The starting design is an antibody Fv set against a phage tail tube protein.

Target: MEILNIDGTALPAPSAYKVQLSDLDSSGTGRTEDGVLVRERVRGGVAKISVGWAALSTADCAKVLNATAPDSMTVQYFFGGVRTAKMYAGDRTADLKAARDGQAVWEVAVNLIEF

Starting design: VH: DVQLQESGPSLVKPSQTLSLTCSVTGDSITSKNWSWIRKFPGNRLEYMGYVFAYGLAFYNPSLKSRISITRDTSKNQYYLDLNSVTTEDTATYYCANYNSDYWGQGTLVTVSA VL: DIVLTQSPATLSVTPGNSVSLSCRASQSVSINLHWYQQKSHESPRLLIKYTFILESGIPSRFSGSGSGTDFTLSINSVETEDFGMYFCQQRYDDIPTFGGGTKLEIK

Backbone model:
């Protein structure tokens, strides 16, 4: 069982993992003059995944960054069960935290956003 | 100075639900990922599951249908519920953060008729 | 599940000598392998994280090495306080697992 899979590639277990689901509303959503919400829901359950790895090898850092480089990805993610969505990557960071004798520890963060 | 303390029953009957509490002091439970780990007789350790800082829980598949890990951020506590216990669930239960650099003292739970 | 196999199961050593403890993984865990000590009636204590990083407050006679599937905990000049159980743990997979342990005992 895997928390995160991108285009068939299983990623290392994240140390930080947040899934936000929100509804996508149309521009016609708003409040009436009486303050009553008129909601025009376009789509429900739109996902944003904030995922982080506190410590990856250089090879696994590259694996995560390469897997999230395409403009569009098919992402399988865990949220009460396995879900699948087309997503793109927002900001991606990789910070070198430690190194010894050719071994390195990278902190990596990626945001994945459902189309 | 982060400290974790398990509390709950030391004796549970078969088929009942084992419920344990971990009280965390010195840190907010929303700042870390928190886990339950148990040690069976014979020194075998099992990672039961964990809850991420943002509230999503992930469970060992061997326990999936029986386990629940929840938390109460207002009390700074997180919980283990293990349903339908058998004598095979007799173990010392530890709370710990996910990185396992902070551990509670452990609480022995015996499942016996 | 990723199985961690520790060897030897028991290691007898005279204080002052150096020892190495082995942990082998059934598949690669990259650098995400950690070492714990557990003395009788105590909770586990983290010694080494991410293969080679010494936890704060742990004596420098402890060190770790390895990668992928083969990992070693080394103790230079074992002291009497070092006797007890040693466990490796991987957190590379989504469900962490522990090795079966090595008992370090006085010879």
């Amino acid at each position: 069982m895997e928390i995160l899979n991108i285009d068939g590639t299983a990623l290392p277990a994240p140390s930080a993992y947040k899934v936000q689901l929100s509804d996508l509303d149309s521009s016609g959503t708003g409040r009436t003059e009486d303050g009553v919400l008129v909601r025009e829901r376009v789509r429900g359950g739109v996902a944003k995944i904030s995922v982080g790895w506190a410590a990856l090898s250089t090879a696994d850092c590259a694996k995560v960054l390469n897997a999230t480089a395409p403009d569009s990805m098919t992402v399988q993610y865990f949220f009460g069960g396995v879900r699948t969505a087309k997503m793109y990557a927002g900001d991606r960071t990789a910070d070198l935290k430690a190194a010894r004798d050719g071994q390195a520890v990278w902190e990596v963060a990626v945001n994945l956003i459902e189309f | 100075d982060v400290q974790l303390q398990e509390s709950g029953p030391s004796l549970v009957k078969p088929s009942q639900t084992l419920s344990l509490t971990c009280s965390v002091t010195g840190d907010s439970i929303t700042s870390k990922n928190w886990s339950w780990i148990r040690k069976f007789p014979g020194n075998r350790l099992e990672y039961m599951g964990y809850v991420f800082a943002y509230g999503l829980a992930f469970y060992n598949p061997s326990l999936k249908s029986r386990i629940s890990i929840t938390r109460d951020t207002s009390k700074n506590q997180y919980y283990l519920d293990l349903n339908s216990v058998t004598t095979e669930d007799t173990a010392t239960y530890y709370c710990a953060n996910y990185n396992s650099d902070y551990w509670g003292q452990g609480t022995l739970v015996t499942v016996s008729a | 599940d990723i199985v961690l196999t520790q060897s030897p199961a028991t290691l007898s050593v005279t204080p002052g000598n150096s020892v190495s403890l082995s942990c082998r993984a059934s598949q690669s865990v990259s650098i995400n392998l950690h070492w714990y000590q557990q003395k009788s009636h105590e909770s586990p204590r983290l010694l080494i994280k991410y293969t080679f990083i010494l936890e704060s407050g742990i004596p420098s006679r402890f060190s770790g090495s390895g990668s992928g599937t083969d990992f070693t905990l080394s103790i230079n000049s074992v002291e009497t306080e070092d006797f007890g159980m040693y466990f490796c743990q991987q957190r590379y997979d989504d469900i962490p697992t522990f090795g079966g342990g090595t008992k370090l005992e006085i010879k």

Binder residues are marked HC (heavy chain) or LC (light chain) and numbered sequentially along each chain; unmarked residues are the target's. CDR-H2 lays HC F52, HC Y54, HC L56 and HC F58 across a surface that includes I3, Y17, K18 and F78. The light chain's first two CDRs cover the region around A55, S57 and V105, while CDR-L3 reaches E2, I3, P12, A13 and D60. Nothing here was assayed: every structure and every effect on binding is a model's prediction.

## Design 1

HC Y54 rests against K18, and LC R91 grazes A13. What does HC Y54R + LC R91E do? It is predicted to impair binding. HC R54 puts a positive charge beside that of K18, a plausible cause, though the two changes are not separated. LC E91 remains peripheral.

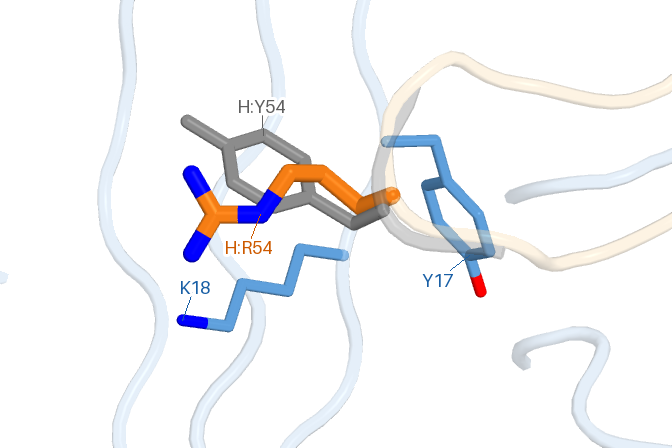
HC Y54R beside Y17 and K18, with the old side chain gray, the new one orange and target residues blue. Throughout, dashed lines are the polar contacts of just the one model drawn; the text counts only contacts that most of the models share.

## Design 2

HC L56 lies against Y17 and F78. How does HC L56D fare there? It comes out ahead in the prediction and becomes the incumbent, the design that further changes build on. The aspartate hydrogen-bonds to the backbone of G80, HC F52 trades I3 for F78, and HC Y54 gains Y17 and V19. A polar anchor on this target loop may help the neighboring rings settle.

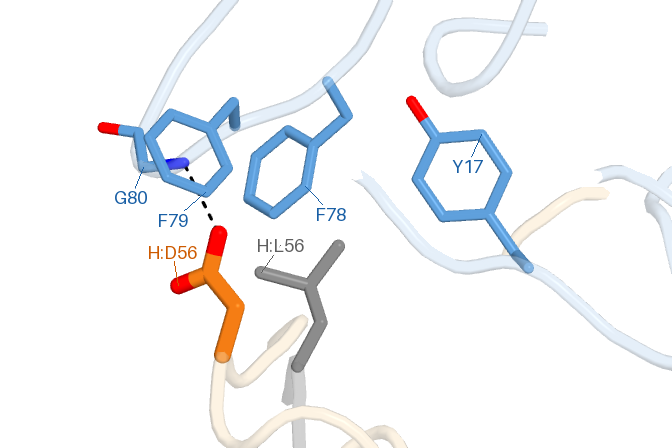
HC L56D with target Y17, F78, F79 and G80.

## Design 3

HC D56 now holds the G80 backbone. What follows from HC D56Y? A large predicted loss. The tyrosine leans on F78 but lacks the hydrogen bond, and HC Y54 loses V19 and F79. Aromatic contact apparently cannot replace the anchor.

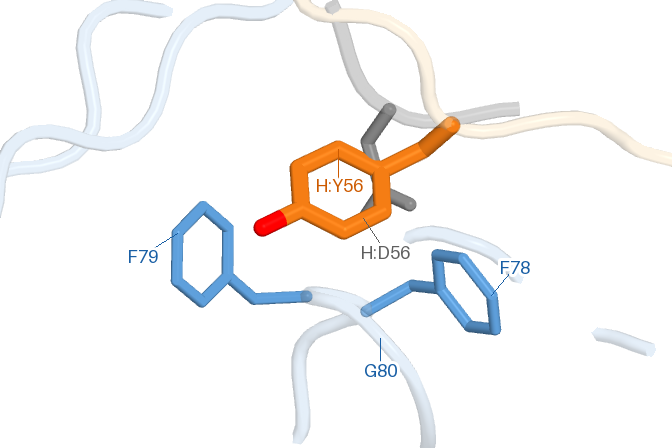
HC D56Y near target F78, F79 and G80.

## Design 4

HC A57 skims F78, while HC F58 covers E2, I3 and F78. What about HC A57Y + HC F58N? The predicted effect is strongly negative. HC Y57 finds little to touch, and HC N58 only brushes I3. Removing a ring from this hydrophobic patch is a likely cost, although either change could contribute.

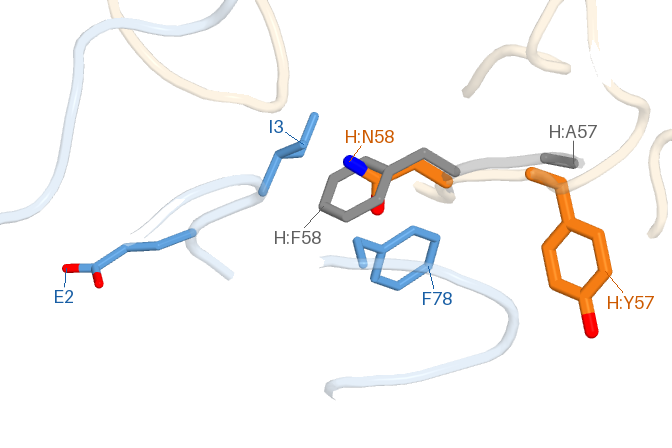
HC A57Y + HC F58N with target E2, I3 and F78.

## Design 5

HC N33 hydrogen-bonds to the S15 backbone; LC D94 bonds to the backbone of E2 and I3 and touches M1. Where does HC N33Q + LC D94A land? It is predicted to improve binding, and both changes join HC L56D in the incumbent. Those hydrogen bonds vanish: HC Q33 makes only glancing contacts, and LC A94 rests on I3. The contacts do not explain the gain, though removing an acid near E2 might help.

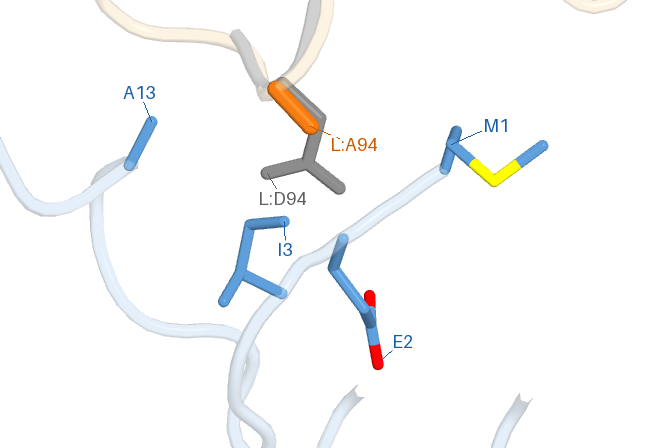
LC D94A among target M1, E2, I3 and A13.

## Design 6

HC Y54 spans Y17, K18, V19 and F79, and LC S30 hydrogen-bonds to S57 and D60. How does HC Y54D + LC S30K compare? It falls far behind in the prediction, with no reliable placement on the target. Despite the prospect of pairing charges with K18 and D60, giving up the ring, the serine or both probably costs too much.

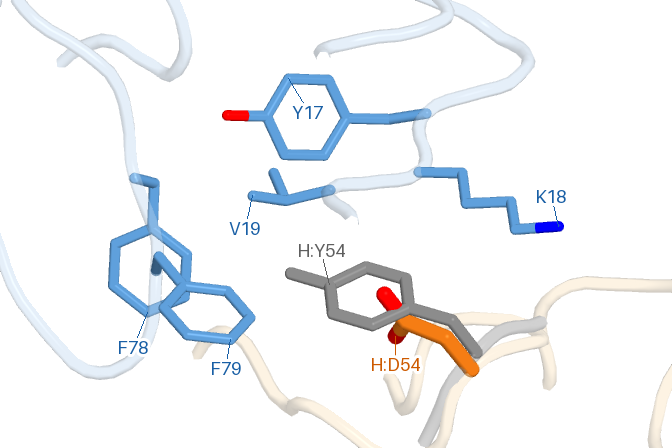
HC Y54D laid onto the incumbent's pose, with target Y17, K18, V19 and F79.

## Design 7

HC N99, in CDR-H3, just reaches S15. What does HC N99F bring? Predicted binding is about the same, so the incumbent stays. The ring meets S15 and A54, but added contact here seems to count for little.

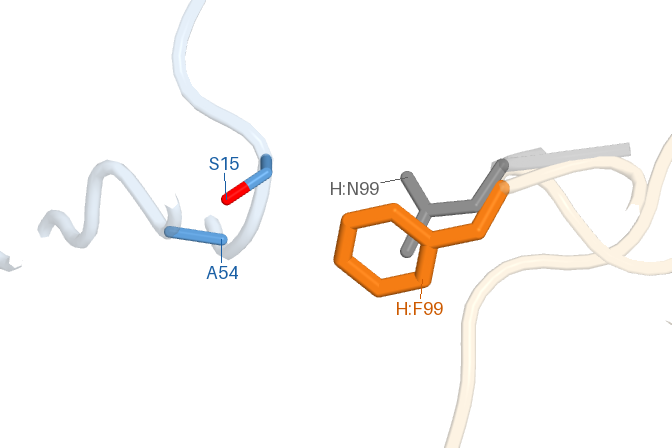
HC N99F beside target S15 and A54.

## Design 8

HC D56 bonds to G80, and LC F52 lies across R100, Q103 and V105. What happens with HC D56I + LC F52E? The predicted loss is large, and the arrangement of the complex becomes uncertain. An isoleucine side chain cannot hydrogen-bond, and glutamate lacks the ring's broad face; either could be responsible.

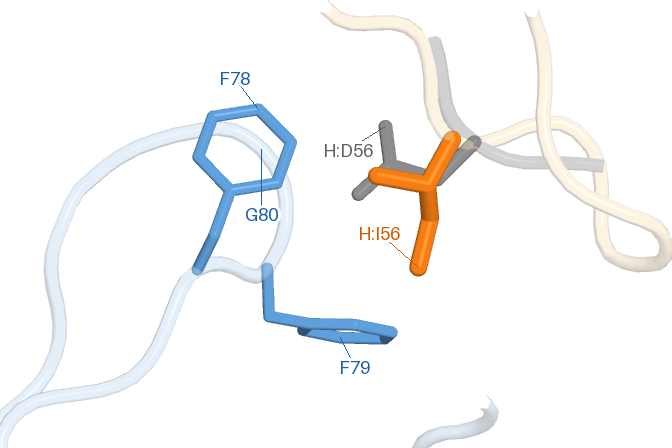
HC D56I laid onto the incumbent's pose, with target F78, F79 and G80.

## Design 9

Does HC N99D matter, where the asparagine grazes S15? The predicted effect is neutral. Aspartate touches S15 just as lightly, so its charge probably has little to act on.

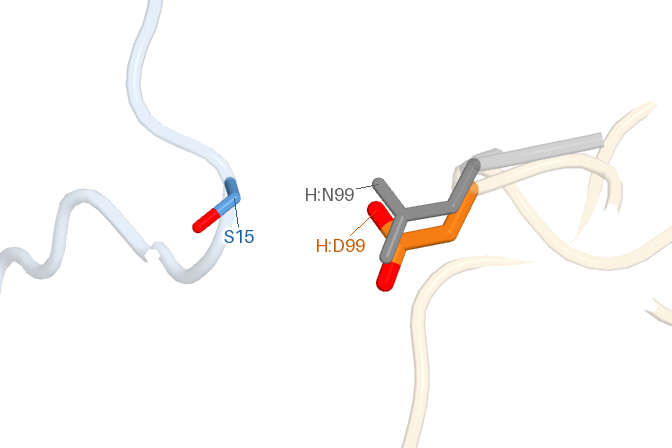
HC N99D next to target S15.

## Design 10

LC Y50, in CDR-L2, sits on A55. How does LC Y50I do? It draws level in the prediction. Isoleucine keeps A55 and adds V105, suggesting that a branched hydrophobic side chain serves as well as a ring.

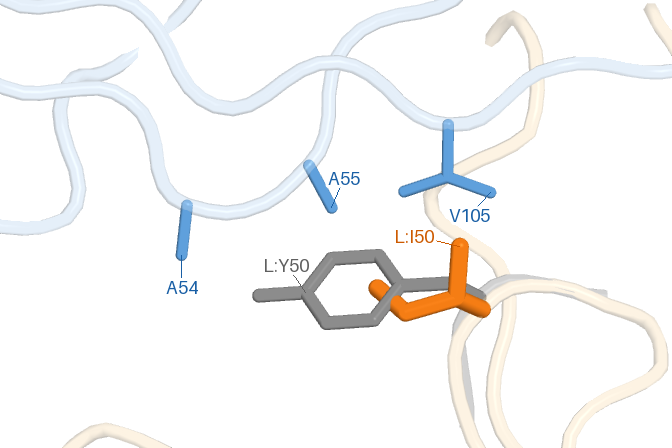
LC Y50I with target A54, A55 and V105.

## Design 11

HC Y54 contacts Y17, K18, V19 and F79, while HC Y98 skims A13, P14 and S15. What comes of HC Y54F + HC Y98K? The pair is predicted to impair binding severely. HC F54 exchanges K18 for F78, and HC K98 bonds to the P14 backbone, but LC Y92 loses its hydrogen bond and packing with D60. That disturbance may outweigh the new bond.

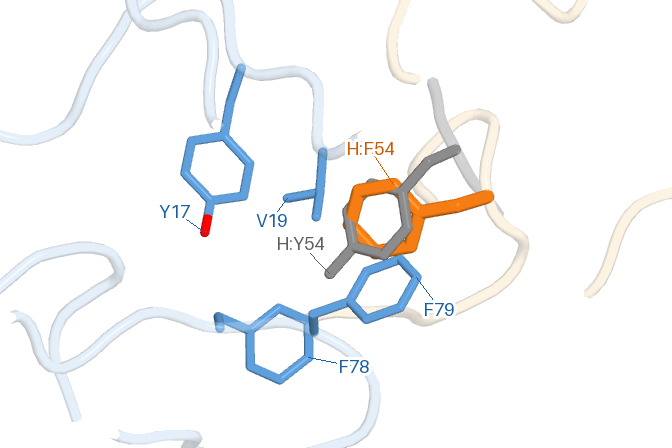
HC Y54F, the old binder laid onto the new pose, with target Y17, V19, F78 and F79.

## Design 12

HC F58 nestles against M1, I3 and F78. What does the hydroxyl of HC F58Y do? The prediction hardly moves. Tyrosine retains I3 and F78 and hydrogen-bonds to the M1 backbone, so the shared ring probably does the work.

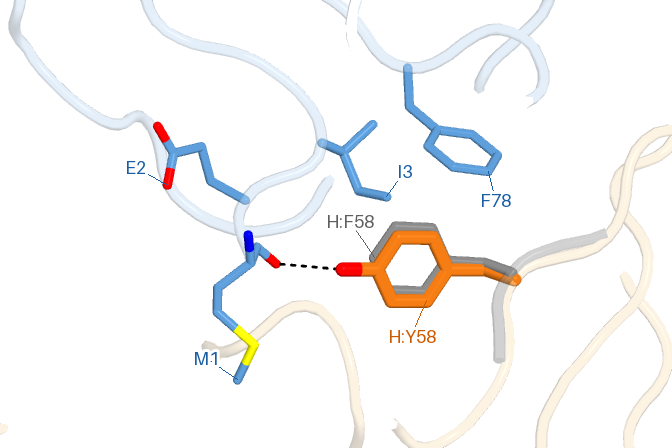
HC F58Y among target M1, E2, I3 and F78.

## Design 13

LC I31, in CDR-L1, touches L56, S57 and V105. How does moving its branch with LC I31L turn out? There is no clear predicted gain or loss. Leucine keeps only S57, LC F52 loses Q103 and LC I53 picks up A98, suggesting that this area tolerates some repacking.

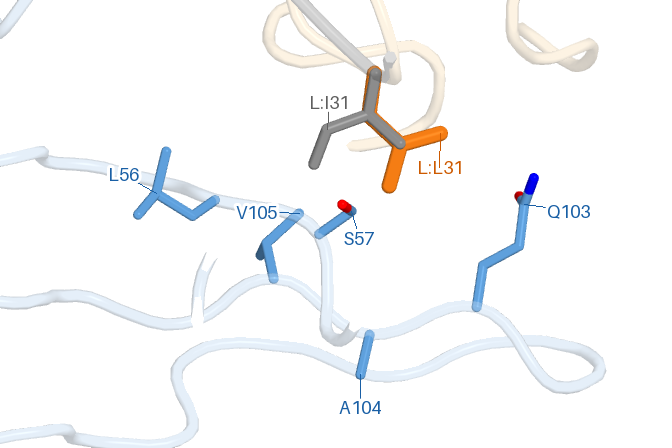
LC I31L near target L56, S57 and V105.

## Design 14

HC D56 reaches the G80 backbone with a short acidic side chain. What if HC D56E lengthens it? Predicted binding holds steady. Glutamate preserves the bond and touches F78 and F79, supporting the idea that the carboxylate matters more than the exact length.

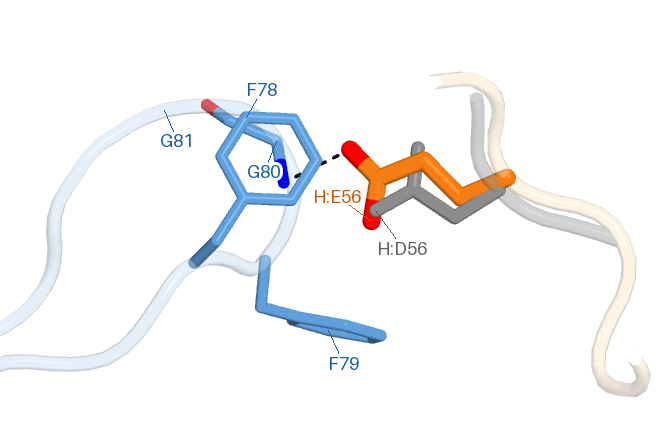
HC D56E along target F78, F79, G80 and G81.

## Design 15

With HC Y54 lying over Y17, K18, V19 and F79, what does HC Y54F do alone? It ties with the incumbent in the prediction and keeps the same contacts. The hydroxyl looks dispensable, which points to HC Y98K, alone or in combination, as the trouble in design 11.

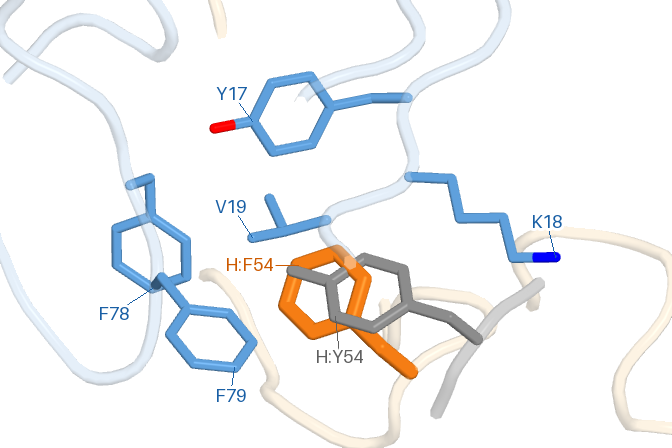
HC Y54F with target Y17, K18, V19, F78 and F79.

## Design 16

HC D101, in CDR-H3, has no lasting contact with the target. Does HC D101G make a difference? Essentially none is predicted. Glycine makes no steady contact either, consistent with a position outside the interface.

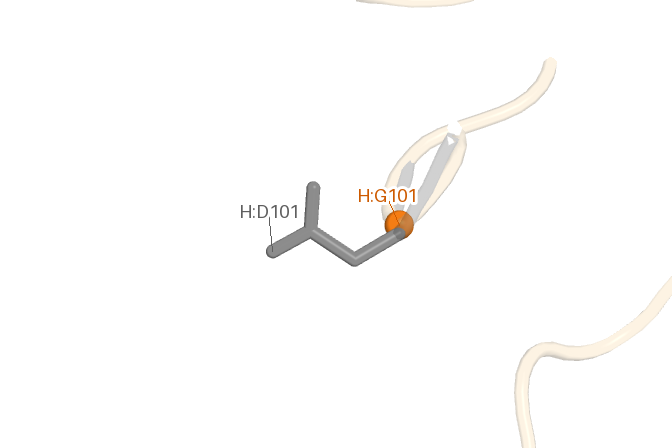
A close view of HC D101G.

## Design 17

HC F58 presents its ring to M1, I3 and F78. How does HC F58M fare? It comes out about even in the prediction. Methionine covers the same residues, so hydrophobic bulk seems to matter more than aromaticity.

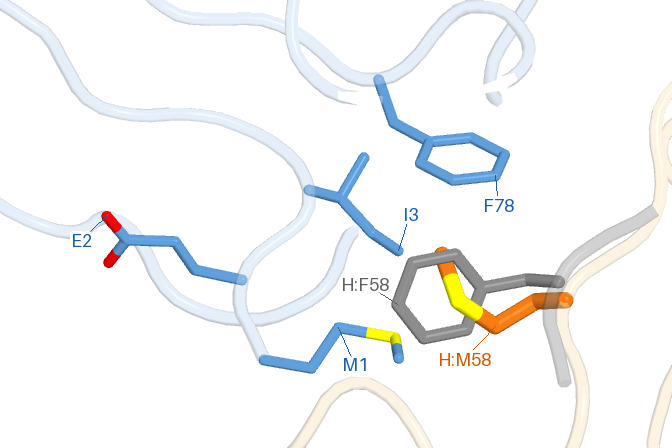
HC F58M beside target M1, E2, I3 and F78.

## Design 18

LC S30 hydrogen-bonds to S57 and D60. What is the effect of LC S30F? The predicted effect is negative. The ring spreads over A55, L56, S57 and V105, but the serine's bonds disappear and LC I31 loses L56 and S57. It appears to displace its neighbor while sacrificing useful polar contacts.

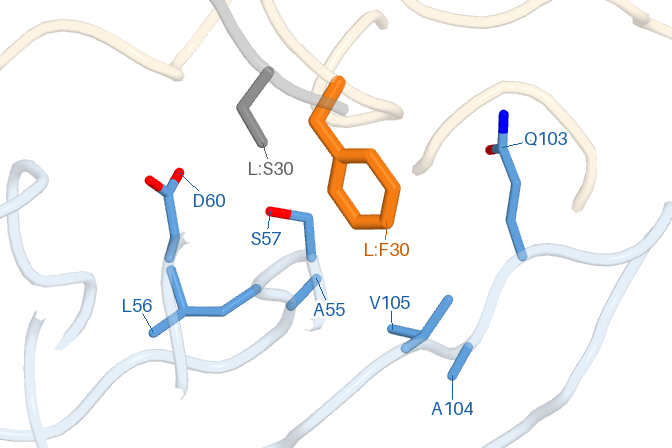
LC S30F with target A55, L56, S57, D60 and V105.

## The final design

Design 5 is the best overall. It carries HC N33Q + HC L56D + LC D94A, with a large predicted gain over the start and a confidently modelled interface.

Final design: VH: DVQLQESGPSLVKPSQTLSLTCSVTGDSITSKQWSWIRKFPGNRLEYMGYVFAYGDAFYNPSLKSRISITRDTSKNQYYLDLNSVTTEDTATYYCANYNSDYWGQGTLVTVSA VL: DIVLTQSPATLSVTPGNSVSLSCRASQSVSINLHWYQQKSHESPRLLIKYTFILESGIPSRFSGSGSGTDFTLSINSVETEDFGMYFCQQRYDAIPTFGGGTKLEIK

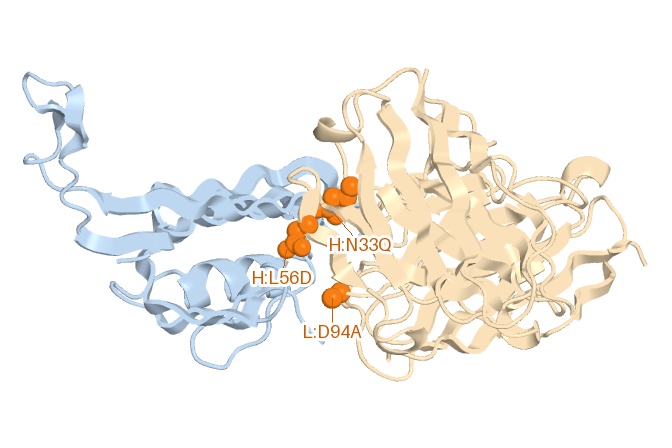
The final complex, target pale blue and binder pale orange, with side chains that differ from the start as orange spheres.

On the heavy chain, the predictions favor a hydrophobic CDR-H2 face with an acidic anchor. That means rings at HC 52 and HC 54 against Y17 and the F78–F79 region, phenylalanine, tyrosine or methionine at HC 58 over I3 and F78, and aspartate or glutamate at HC 56 to hold the G80 backbone.

On the light chain, they favor a small hydrogen-bonding residue at LC 30 for S57 and D60, hydrophobic side chains at LC 31 and LC 50, and alanine at LC 94, tested only together with glutamine at HC 33. The modelled interface also retains LC F52 across R100, Q103 and V105, LC Y92 at P12, A13 and D60, and framework backbone bonds from LC G64 to R100 and LC G66 to Q103.

The predictions argue against hydrophobic or aromatic residues at HC 56 and bulk at LC 30. Paired changes also cast doubt on charge at HC 54 or LC 52, lysine at HC 98 and a small polar residue at HC 58.